# Designing a minibinder against an N-acetyltransferase domain

The target is an N-acetyltransferase domain-containing protein, and the binder is a helical minibinder of 75 residues.

Target sequence: MINIRKSHREDGDRVLEIWRNAVLATHDFLSPTDYAEITGEVRDFLPDAPLLLAVDENDRPLGFMLLNDSHMEALFIDPAHHGKGIGRGLVEYALGLSPFLTTDVNEQNEQASAFYLHLGFVKTGRSEQDGQGRPYPLLHLQFRAQRSI

Starting binder sequence: SVREEVQRILDDESLSDEEKKERIIRYMRRVFEERGSKRGELVLRFFARMEPEPMRKLFGNMSPEGFLDILRRMQ

The two are predicted to dock like this:
């Protein structure tokens, strides 16, 4: 059984562990130096972020999200717990707070976009970020339920 | 600049930690409102949970929005 609750300071170490596990599962091409630098920046601030956590029956976090009203800024699931409906559970919780849920995903991140499309999000737009030498297209996604829960 | 003003508040030895946090939140609320920031209220909720001194790194190494972008890109 998965419960959703607000994060507290005491969750900080476990939240960082989830982030690290998720990143290591998808970013094994990062140099040790780049990984250490990014981890240092995340370690300093992620524990204080106003997260919503998916926790098991022992109150152990399995995944988390960061909501800005009806926009999902981030979603991380511990890869050891993939396939257990944790991402769906977090999305359903967010939909209980607002019927309009949006997020942005990197167009080049096909795995993340497939995840959201499988959950029932649809593309509503696309932004092209044309920085000098760094195109950074984002897909704009909105949840479109086929039937209510 | 925003970085310089935050650092000035943090360096003000006449202020308690709570007073530093209150001033930074008040200053940044004005900044976000003036710029029409879509993420401003989320960032202010972030600051409300932080101690003041860690904010020095946040404004020194990256913007608060830059931290949010790191999380987005790494999902």
């Amino acid at each position: 059984m998965i419960n959703i609750r607000k994060s507290h300071r005491e969750d900080g170490d476990r939240v960082l562990e989830i982030w690290r596990n998720a990143v290591l599962a998808t970013h094994d091409f990062l140099s040790p130096t780049d990984y250490a630098e990014i981890t240092g920046e995340v370690r300093d601030f992620l524990p204080d972020a106003p997260l919503l956590l998916a926790v098991d029956e022992n109150d152990r976090p399995l995944g988390f999200m960061l909501l800005n009203d009806s926009h999902m800024e981030a979603l991380f699931i511990d890869p050891a717990h993939h396939g257990k409906g944790i991402g769906r559970g977090l999305v359903e919780y967010a939909l209980g707070l607002s019927p309009f849920l949006t997020t942005d995903v990197n167009e080049q991140n096909e795995q993340a976009s497939a995840f959201y499309l499988h959950l029932g999000f649809v593309k509503t737009g696309r932004s092209e970020q044309d920085g000098q030498g760094r195109p950074y297209p984002l897909l704009h996604l909105q949840f479109r339920a086929q039937r209510s829960i | 600049s925003v970085r310089e003003e935050v650092q000035r508040i943090l360096d003000d030895e006449s202020l308690s930690d709570e007073e530093k946090k209150e001033r930074i939140i008040r200053y940044m609320r004005r900044v976000f409102e003036e710029r029409g920031s879509k993420r401003g209220e989320l960032v202010l909720r972030f600051f409300a949970r932080m101690e003041p001194e860690p904010m020095r790194k946040l404004f020194g190494n990256m913007s608060p929005e830059g931290f949010l972008d790191i999380l987005r890109r790494m999902q």

The target's site includes a helical stretch from I38 to D48, strand residues between L66 and F76 and from T103 to N106, and loops around S7, H27 and R134. All structures and binding outcomes here come from computation rather than measurement.

Each variant mutates the baseline, the best binder so far, and its mutations are kept only if it improves on that baseline. Mutations come in pairs, so an outcome belongs to both together.

## 1. R49W and Q75K

The thing to know about R49W with Q75K is that it greatly weakens the predicted interaction with the target. Binder R49, in helix 3, hydrogen-bonds to target S7 and the backbone of S7, D48 and A49. The binder's last residue, Q75, hydrogen-bonds to target Y116 and the L75 backbone. The variant cannot be placed reliably, so its contacts are unknown.

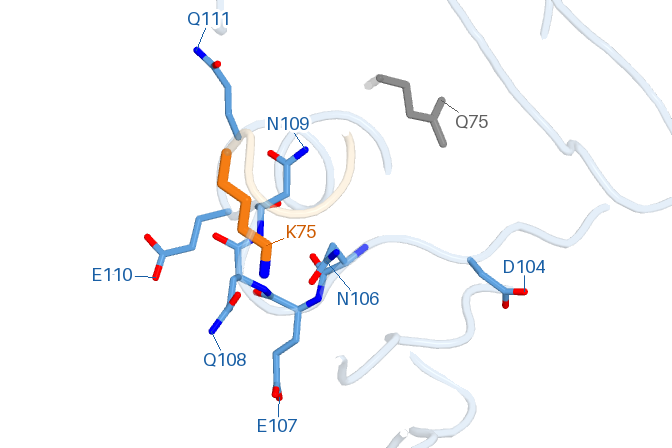
Q75K overlaid on the baseline pose near target D104, N106 and N109, with the old side chain gray, the new one orange and target residues blue. These views use one predicted model apiece and draw its polar contacts as dashes; some don't hold up in repeat predictions, and the text doesn't count them.

## 2. I70L and R72K

According to the prediction, I70L with R72K makes the binder better at holding the target. Both sit in helix 5. Where I70 only grazes the target, leucine rests against target I38. K72 keeps the salt bridge to target E73, adds one to D104, hydrogen-bonds to H71 and contacts L138. Lysine's compact charged tip may suit this acidic patch. This variant becomes the baseline.

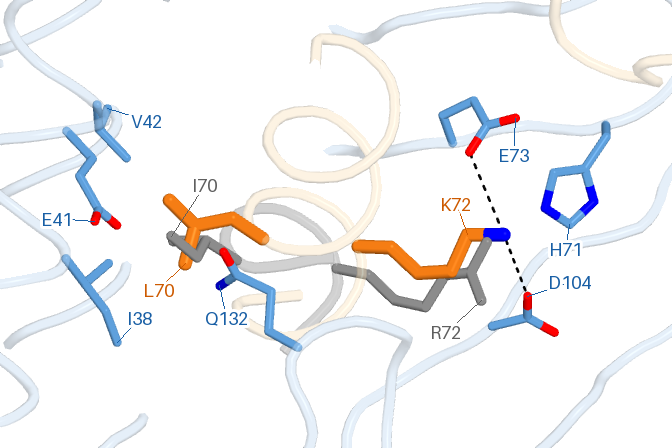
R72K and I70L with target I38, H71, E73 and D104.

## 3. R39E and R73T

The R39E/R73T variant's engagement with the target likely fades sharply. In the baseline, binder R39 in helix 3 forms a salt bridge with target E73, while binder R73 pairs with target D130 and lies against R134 and Y136. No dependable pose emerges. Plausibly, glutamate repels E73 and threonine is too short to replace arginine.

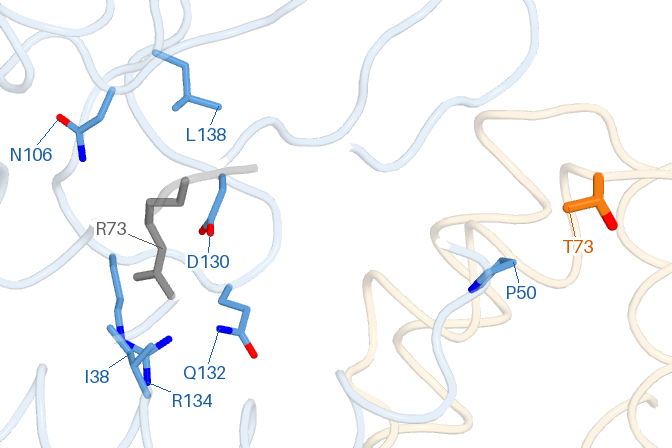
R73T overlaid on the baseline pose near target N106, D130 and R134.

## 4. L42I and Q75R

For the L42I/Q75R variant, the predicted strength of binding shrinks markedly. In helix 3, I42 keeps target L66 and N68 but trades E73 for P50. Binder Q75 now hydrogen-bonds to target T103, Y116 and the backbone of L75, D104 and N106, and arginine loses all these bonds. A small neutral amide, able to donate and accept hydrogen bonds, probably fits better here.

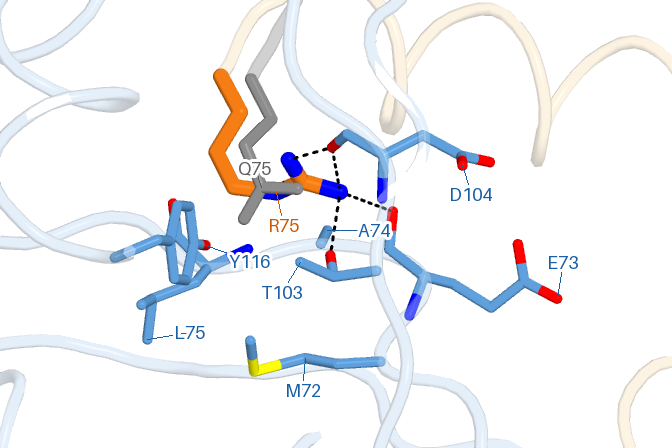
Q75R with target L75, T103, D104 and Y116.

## 5. R49Y and K72R

If R49Y and K72R are made, binding to the target is likely to be much poorer. Y49 still lies against target A49 and P50 but lacks arginine's hydrogen bonds. R72 touches target D104 without lysine's salt bridges. Both losses may matter, and keeping a positive charge at 72 does not guarantee the same contacts.

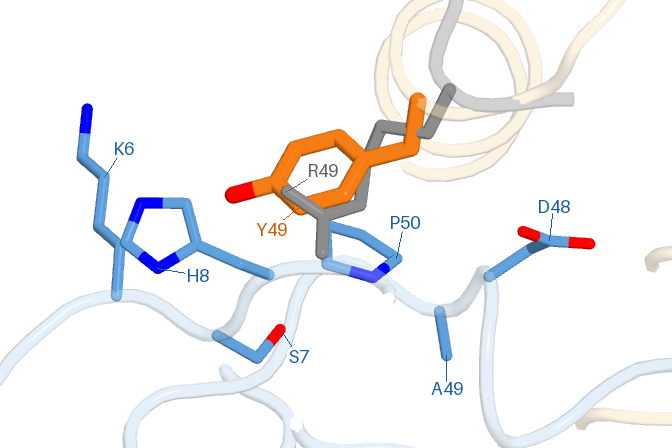
R49Y with target S7, D48, A49 and P50.

## 6. F67Q and R73L

The thing to know about F67Q with R73L is that it is expected to weaken the interaction severely. Binder F67, in helix 5, covers target V42, F45 and L46. Glutamine keeps F45 and hydrogen-bonds to E41, probably a poor exchange for that nonpolar cover. L73 still touches target D130 and Y136 but cannot form the salt bridge.

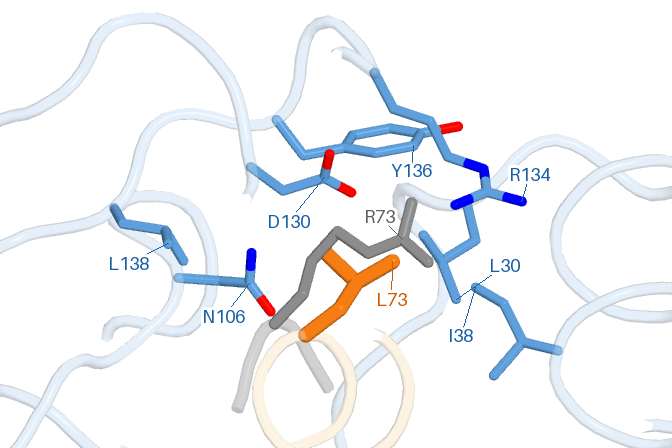
R73L with target I38, D130, R134 and Y136.

## 7. R49K and L58N

According to the prediction, R49K with L58N makes the binder far worse at holding the target. K49 preserves most of arginine's contacts but loses the hydrogen bond to the target's D48 backbone. N58, in helix 4, still touches target F45, now with a polar group against the ring. These modest changes do not clearly explain so large a drop.

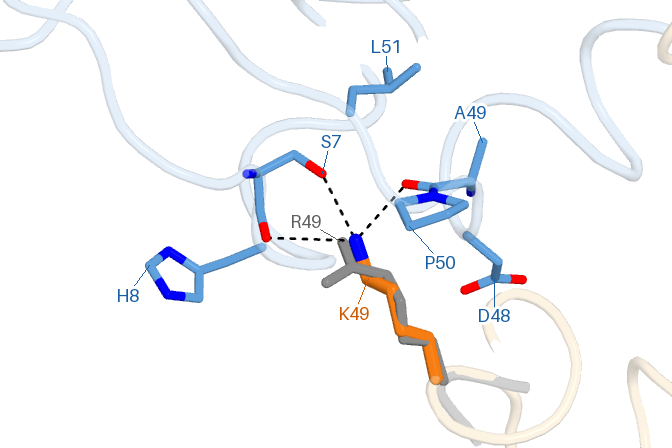
R49K with target S7, D48, A49 and P50.

## 8. M74S and Q75Y

The M74S/Q75Y variant's engagement with the target likely falls steeply. Binder M74, at the end of helix 5, nestles among target W19, V23, H27, L30, I38 and F76. Serine leaves this largely hydrophobic pocket for D104 and Y116. Y75 makes only a backbone hydrogen bond with target L75. The vacated pocket and the lost glutamine network could both contribute.

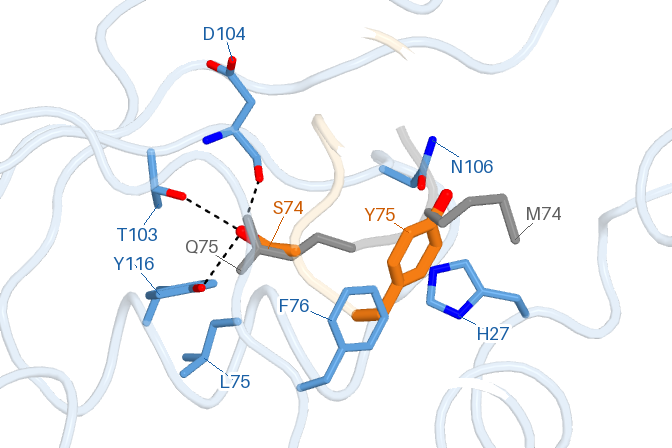
Q75Y and M74S with target H27, L75, F76, D104 and Y116.

## 9. K38L and R39M

For the K38L/R39M variant, the computed strength of binding drops greatly. Binder K38, in a loop, hydrogen-bonds through its backbone to target N68, which leucine could also do in principle. Methionine, however, cannot replace R39's salt bridge to target E73. The variant's position is uncertain, so blaming the lost charge is tentative.

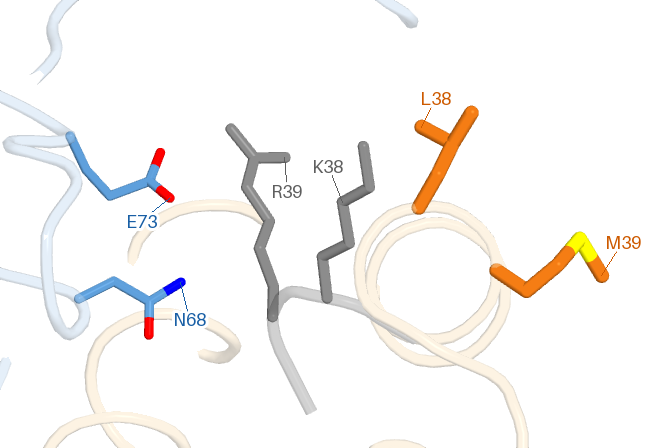
K38L and R39M overlaid on the baseline pose near target N68 and E73.

## 10. R49L and Q75R

If R49L and Q75R are made, binding is likely to be far poorer. The model finds no convincing placement. Leucine's side chain cannot make R49's hydrogen bonds around target S7, and arginine may be too long for Q75's place between target T103 and Y116.

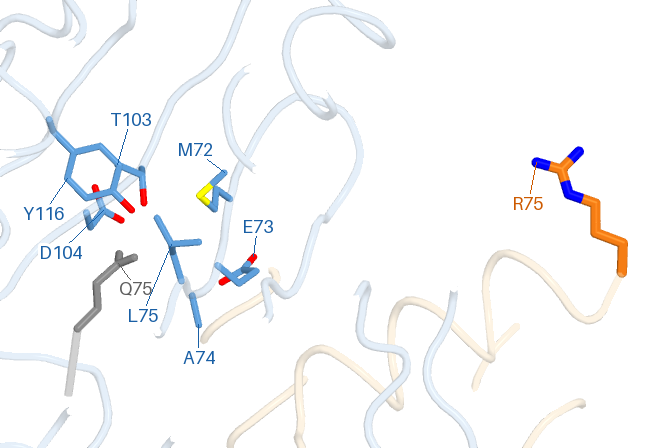
Q75R overlaid on the baseline pose near target T103, D104 and Y116.

## 11. M50F and K72A

The thing to know about M50F with K72A is that it strongly weakens the modelled interaction. Binder M50, in a loop, touches target F45 and D48, whereas the stiffer phenylalanine retains only D48. A72 keeps target L138 but gives up the bonds to H71, E73 and D104. This fits a preference for positive charge at 72, though M50F may share responsibility.

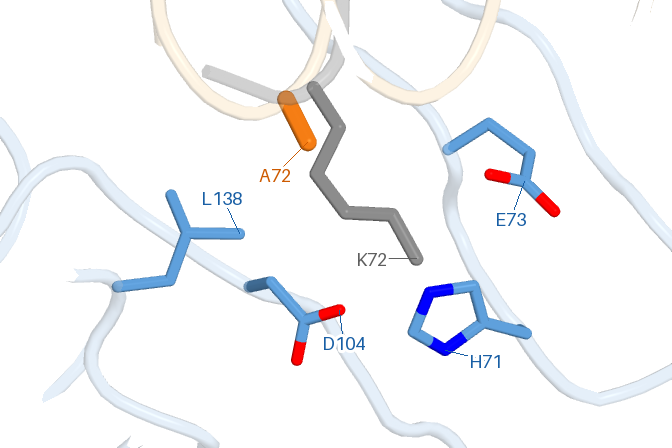
K72A with target H71, E73, D104 and L138.

## 12. V43L and F46M

According to the prediction, V43L with F46M makes the binder better at holding the target. Both lie in helix 3, and neither residue at 43 makes lasting target contact. M46 keeps target F45, A49 and P50 but loses D48, and a few contacts elsewhere disappear, so the contacts do not explain the gain. Flexible methionine may fit more easily, or leucine may favor the helix. This variant becomes the baseline.

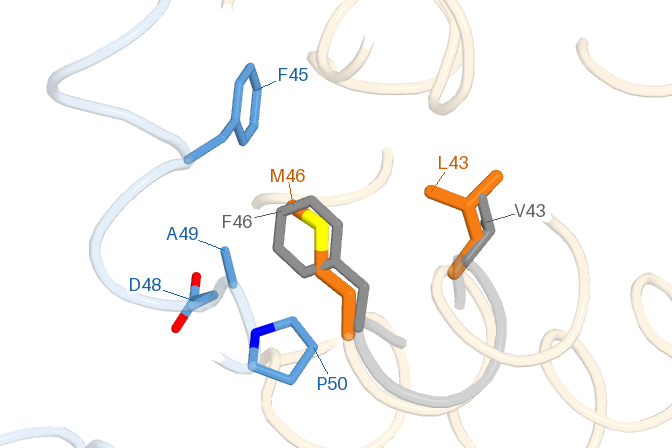
F46M and V43L with target F45, D48, A49 and P50.

## 13. M74Y and Q75L

The M74Y/Q75L variant's engagement with the target likely fades a great deal. Y74 keeps target H27, L30 and I38 but no longer reaches W19 or V23, suggesting that a flexible chain enters the pocket better than a ring. Binder L75 contacts target L75 and F76 but makes none of glutamine's hydrogen bonds.

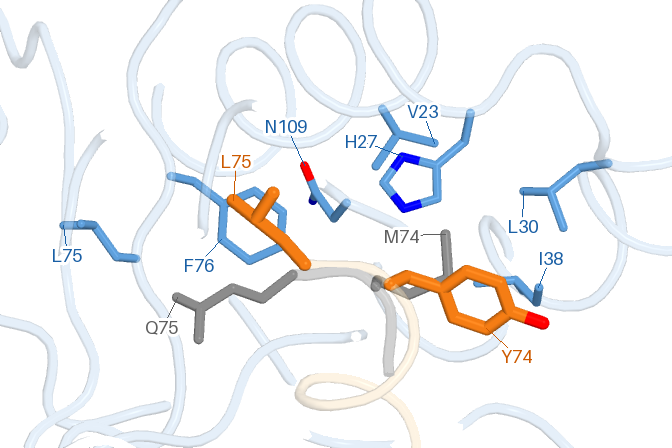
Q75L and M74Y with target V23, H27, L30, L75 and F76.

## 14. R49F and D69I

For the R49F/D69I variant, the expected strength of binding shrinks drastically. Binder D69, in helix 5, sits against target G131 and Q132, where isoleucine would bring a nonpolar group to a polar loop. Phenylalanine lacks R49's hydrogen-bond donors. With no trustworthy pose, either explanation remains an inference.

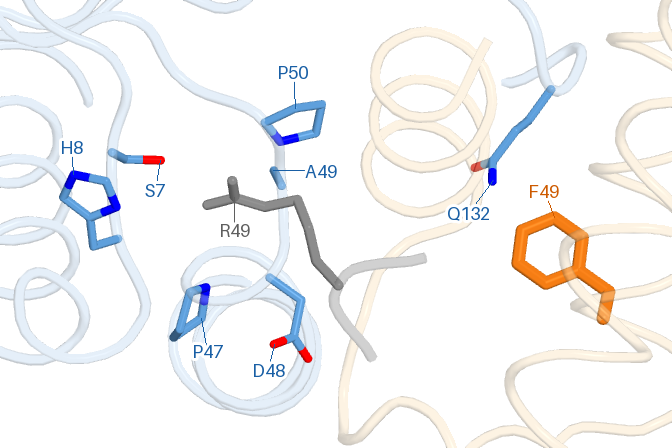
R49F overlaid on the baseline pose near target S7, D48, A49 and P50.

## 15. R39Y and L70F

If R39Y and L70F are made, binding is likely to be much worse. Y39 touches target E73 without a salt bridge. Baseline L70 now contacts target I38, E41 and V42, while phenylalanine keeps only I38. Binder K72, R73 and Q75 also lose contacts, so the larger ring may be displacing the end of the binder.

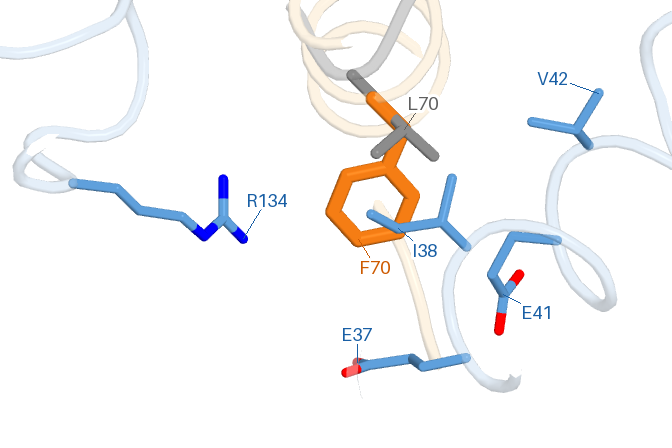
L70F with target I38, E41 and V42.

## 16. R49F and L71F

The thing to know about R49F with L71F is that it greatly weakens predicted binding. Binder L71, in helix 5, rests on target L46, and a ring might crowd that contact. No reliable pose is found. R49F also accompanies the drop in variant 14, so this result says little about L71F alone.

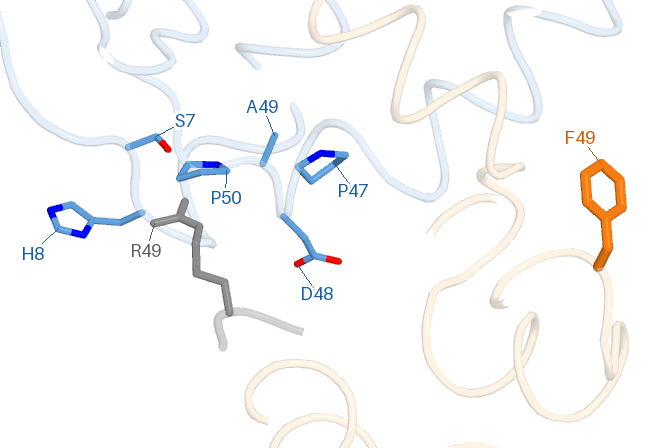
R49F overlaid on the baseline pose beside target S7, P47, D48 and P50.

## 17. M50K and E51K

According to the prediction, M50K with E51K makes the binder far worse at holding the target. Binder E51, in the same loop as M50, forms a salt bridge with target R9, which lysine would be expected to repel. K50 would put a charge where methionine meets target F45. The variant cannot be positioned with confidence, so neither effect is seen directly.

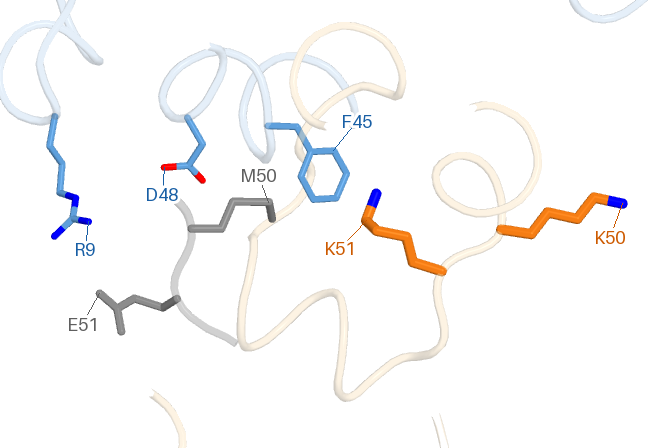
M50K and E51K overlaid on the baseline pose near target R9, F45 and D48.

## 18. M50K and F67L

The M50K/F67L variant's engagement with the target likely declines sharply. Binder M50 and F67 both contact target F45, and F67 also covers L46. A charged residue and a smaller one may leave this patch poorly covered, although the pose is too uncertain to tell.

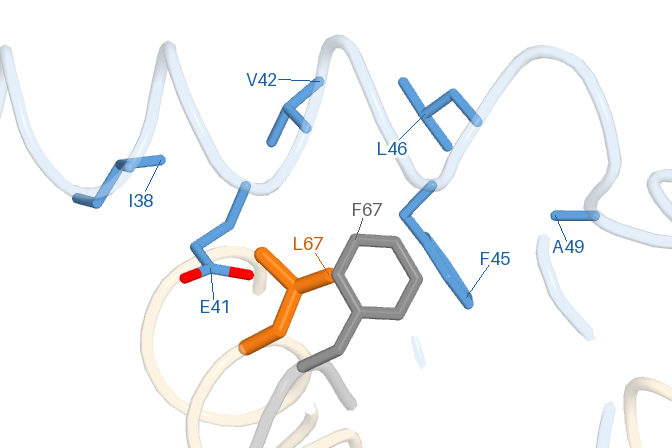
F67L with target V42, F45 and L46.

## The final design

The best design is variant 12, carrying V43L, F46M, I70L and R72K. It is predicted to bind far better than the starting design, with a confidently modelled interface.

Final binder sequence: SVREEVQRILDDESLSDEEKKERIIRYMRRVFEERGSKRGELLLRMFARMEPEPMRKLFGNMSPEGFLDLLKRMQ

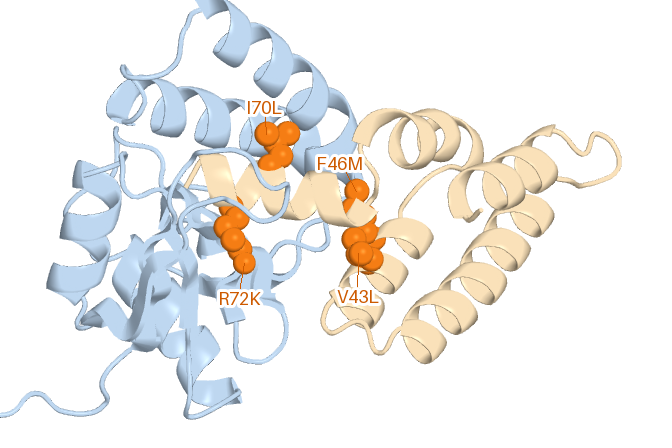
The final complex, with the target pale blue, the binder pale orange and side chains that differ from the start as orange spheres.

## What this target wants from a binder

The predictions favor nonpolar cover for the target's I38 to P50 stretch. Binder M46, M50, L58 and F67 gather around target F45, while L70 meets I38 and V42, and L71 meets L46. Flexible M74 fills the pocket by target W19 and V23.

They also favor specific polar partners. Binder R49 donates hydrogen bonds around target S7, D48 and A49, and the Q75 amide fits among target T103, D104 and Y116. Every variant that replaces either fares much worse. Binder R39 and K72 complement target E73, with K72 also reaching D104. Binder E51 pairs with target R9, and R73 lies along target Y136.

The predictions argue against removing or reversing those charges, putting polar residues against target F45, and introducing rings at binder positions 49, 50, 70, 74 or 75. Because no mutation is tested alone, these preferences are inferences, best supported where different pairings agree.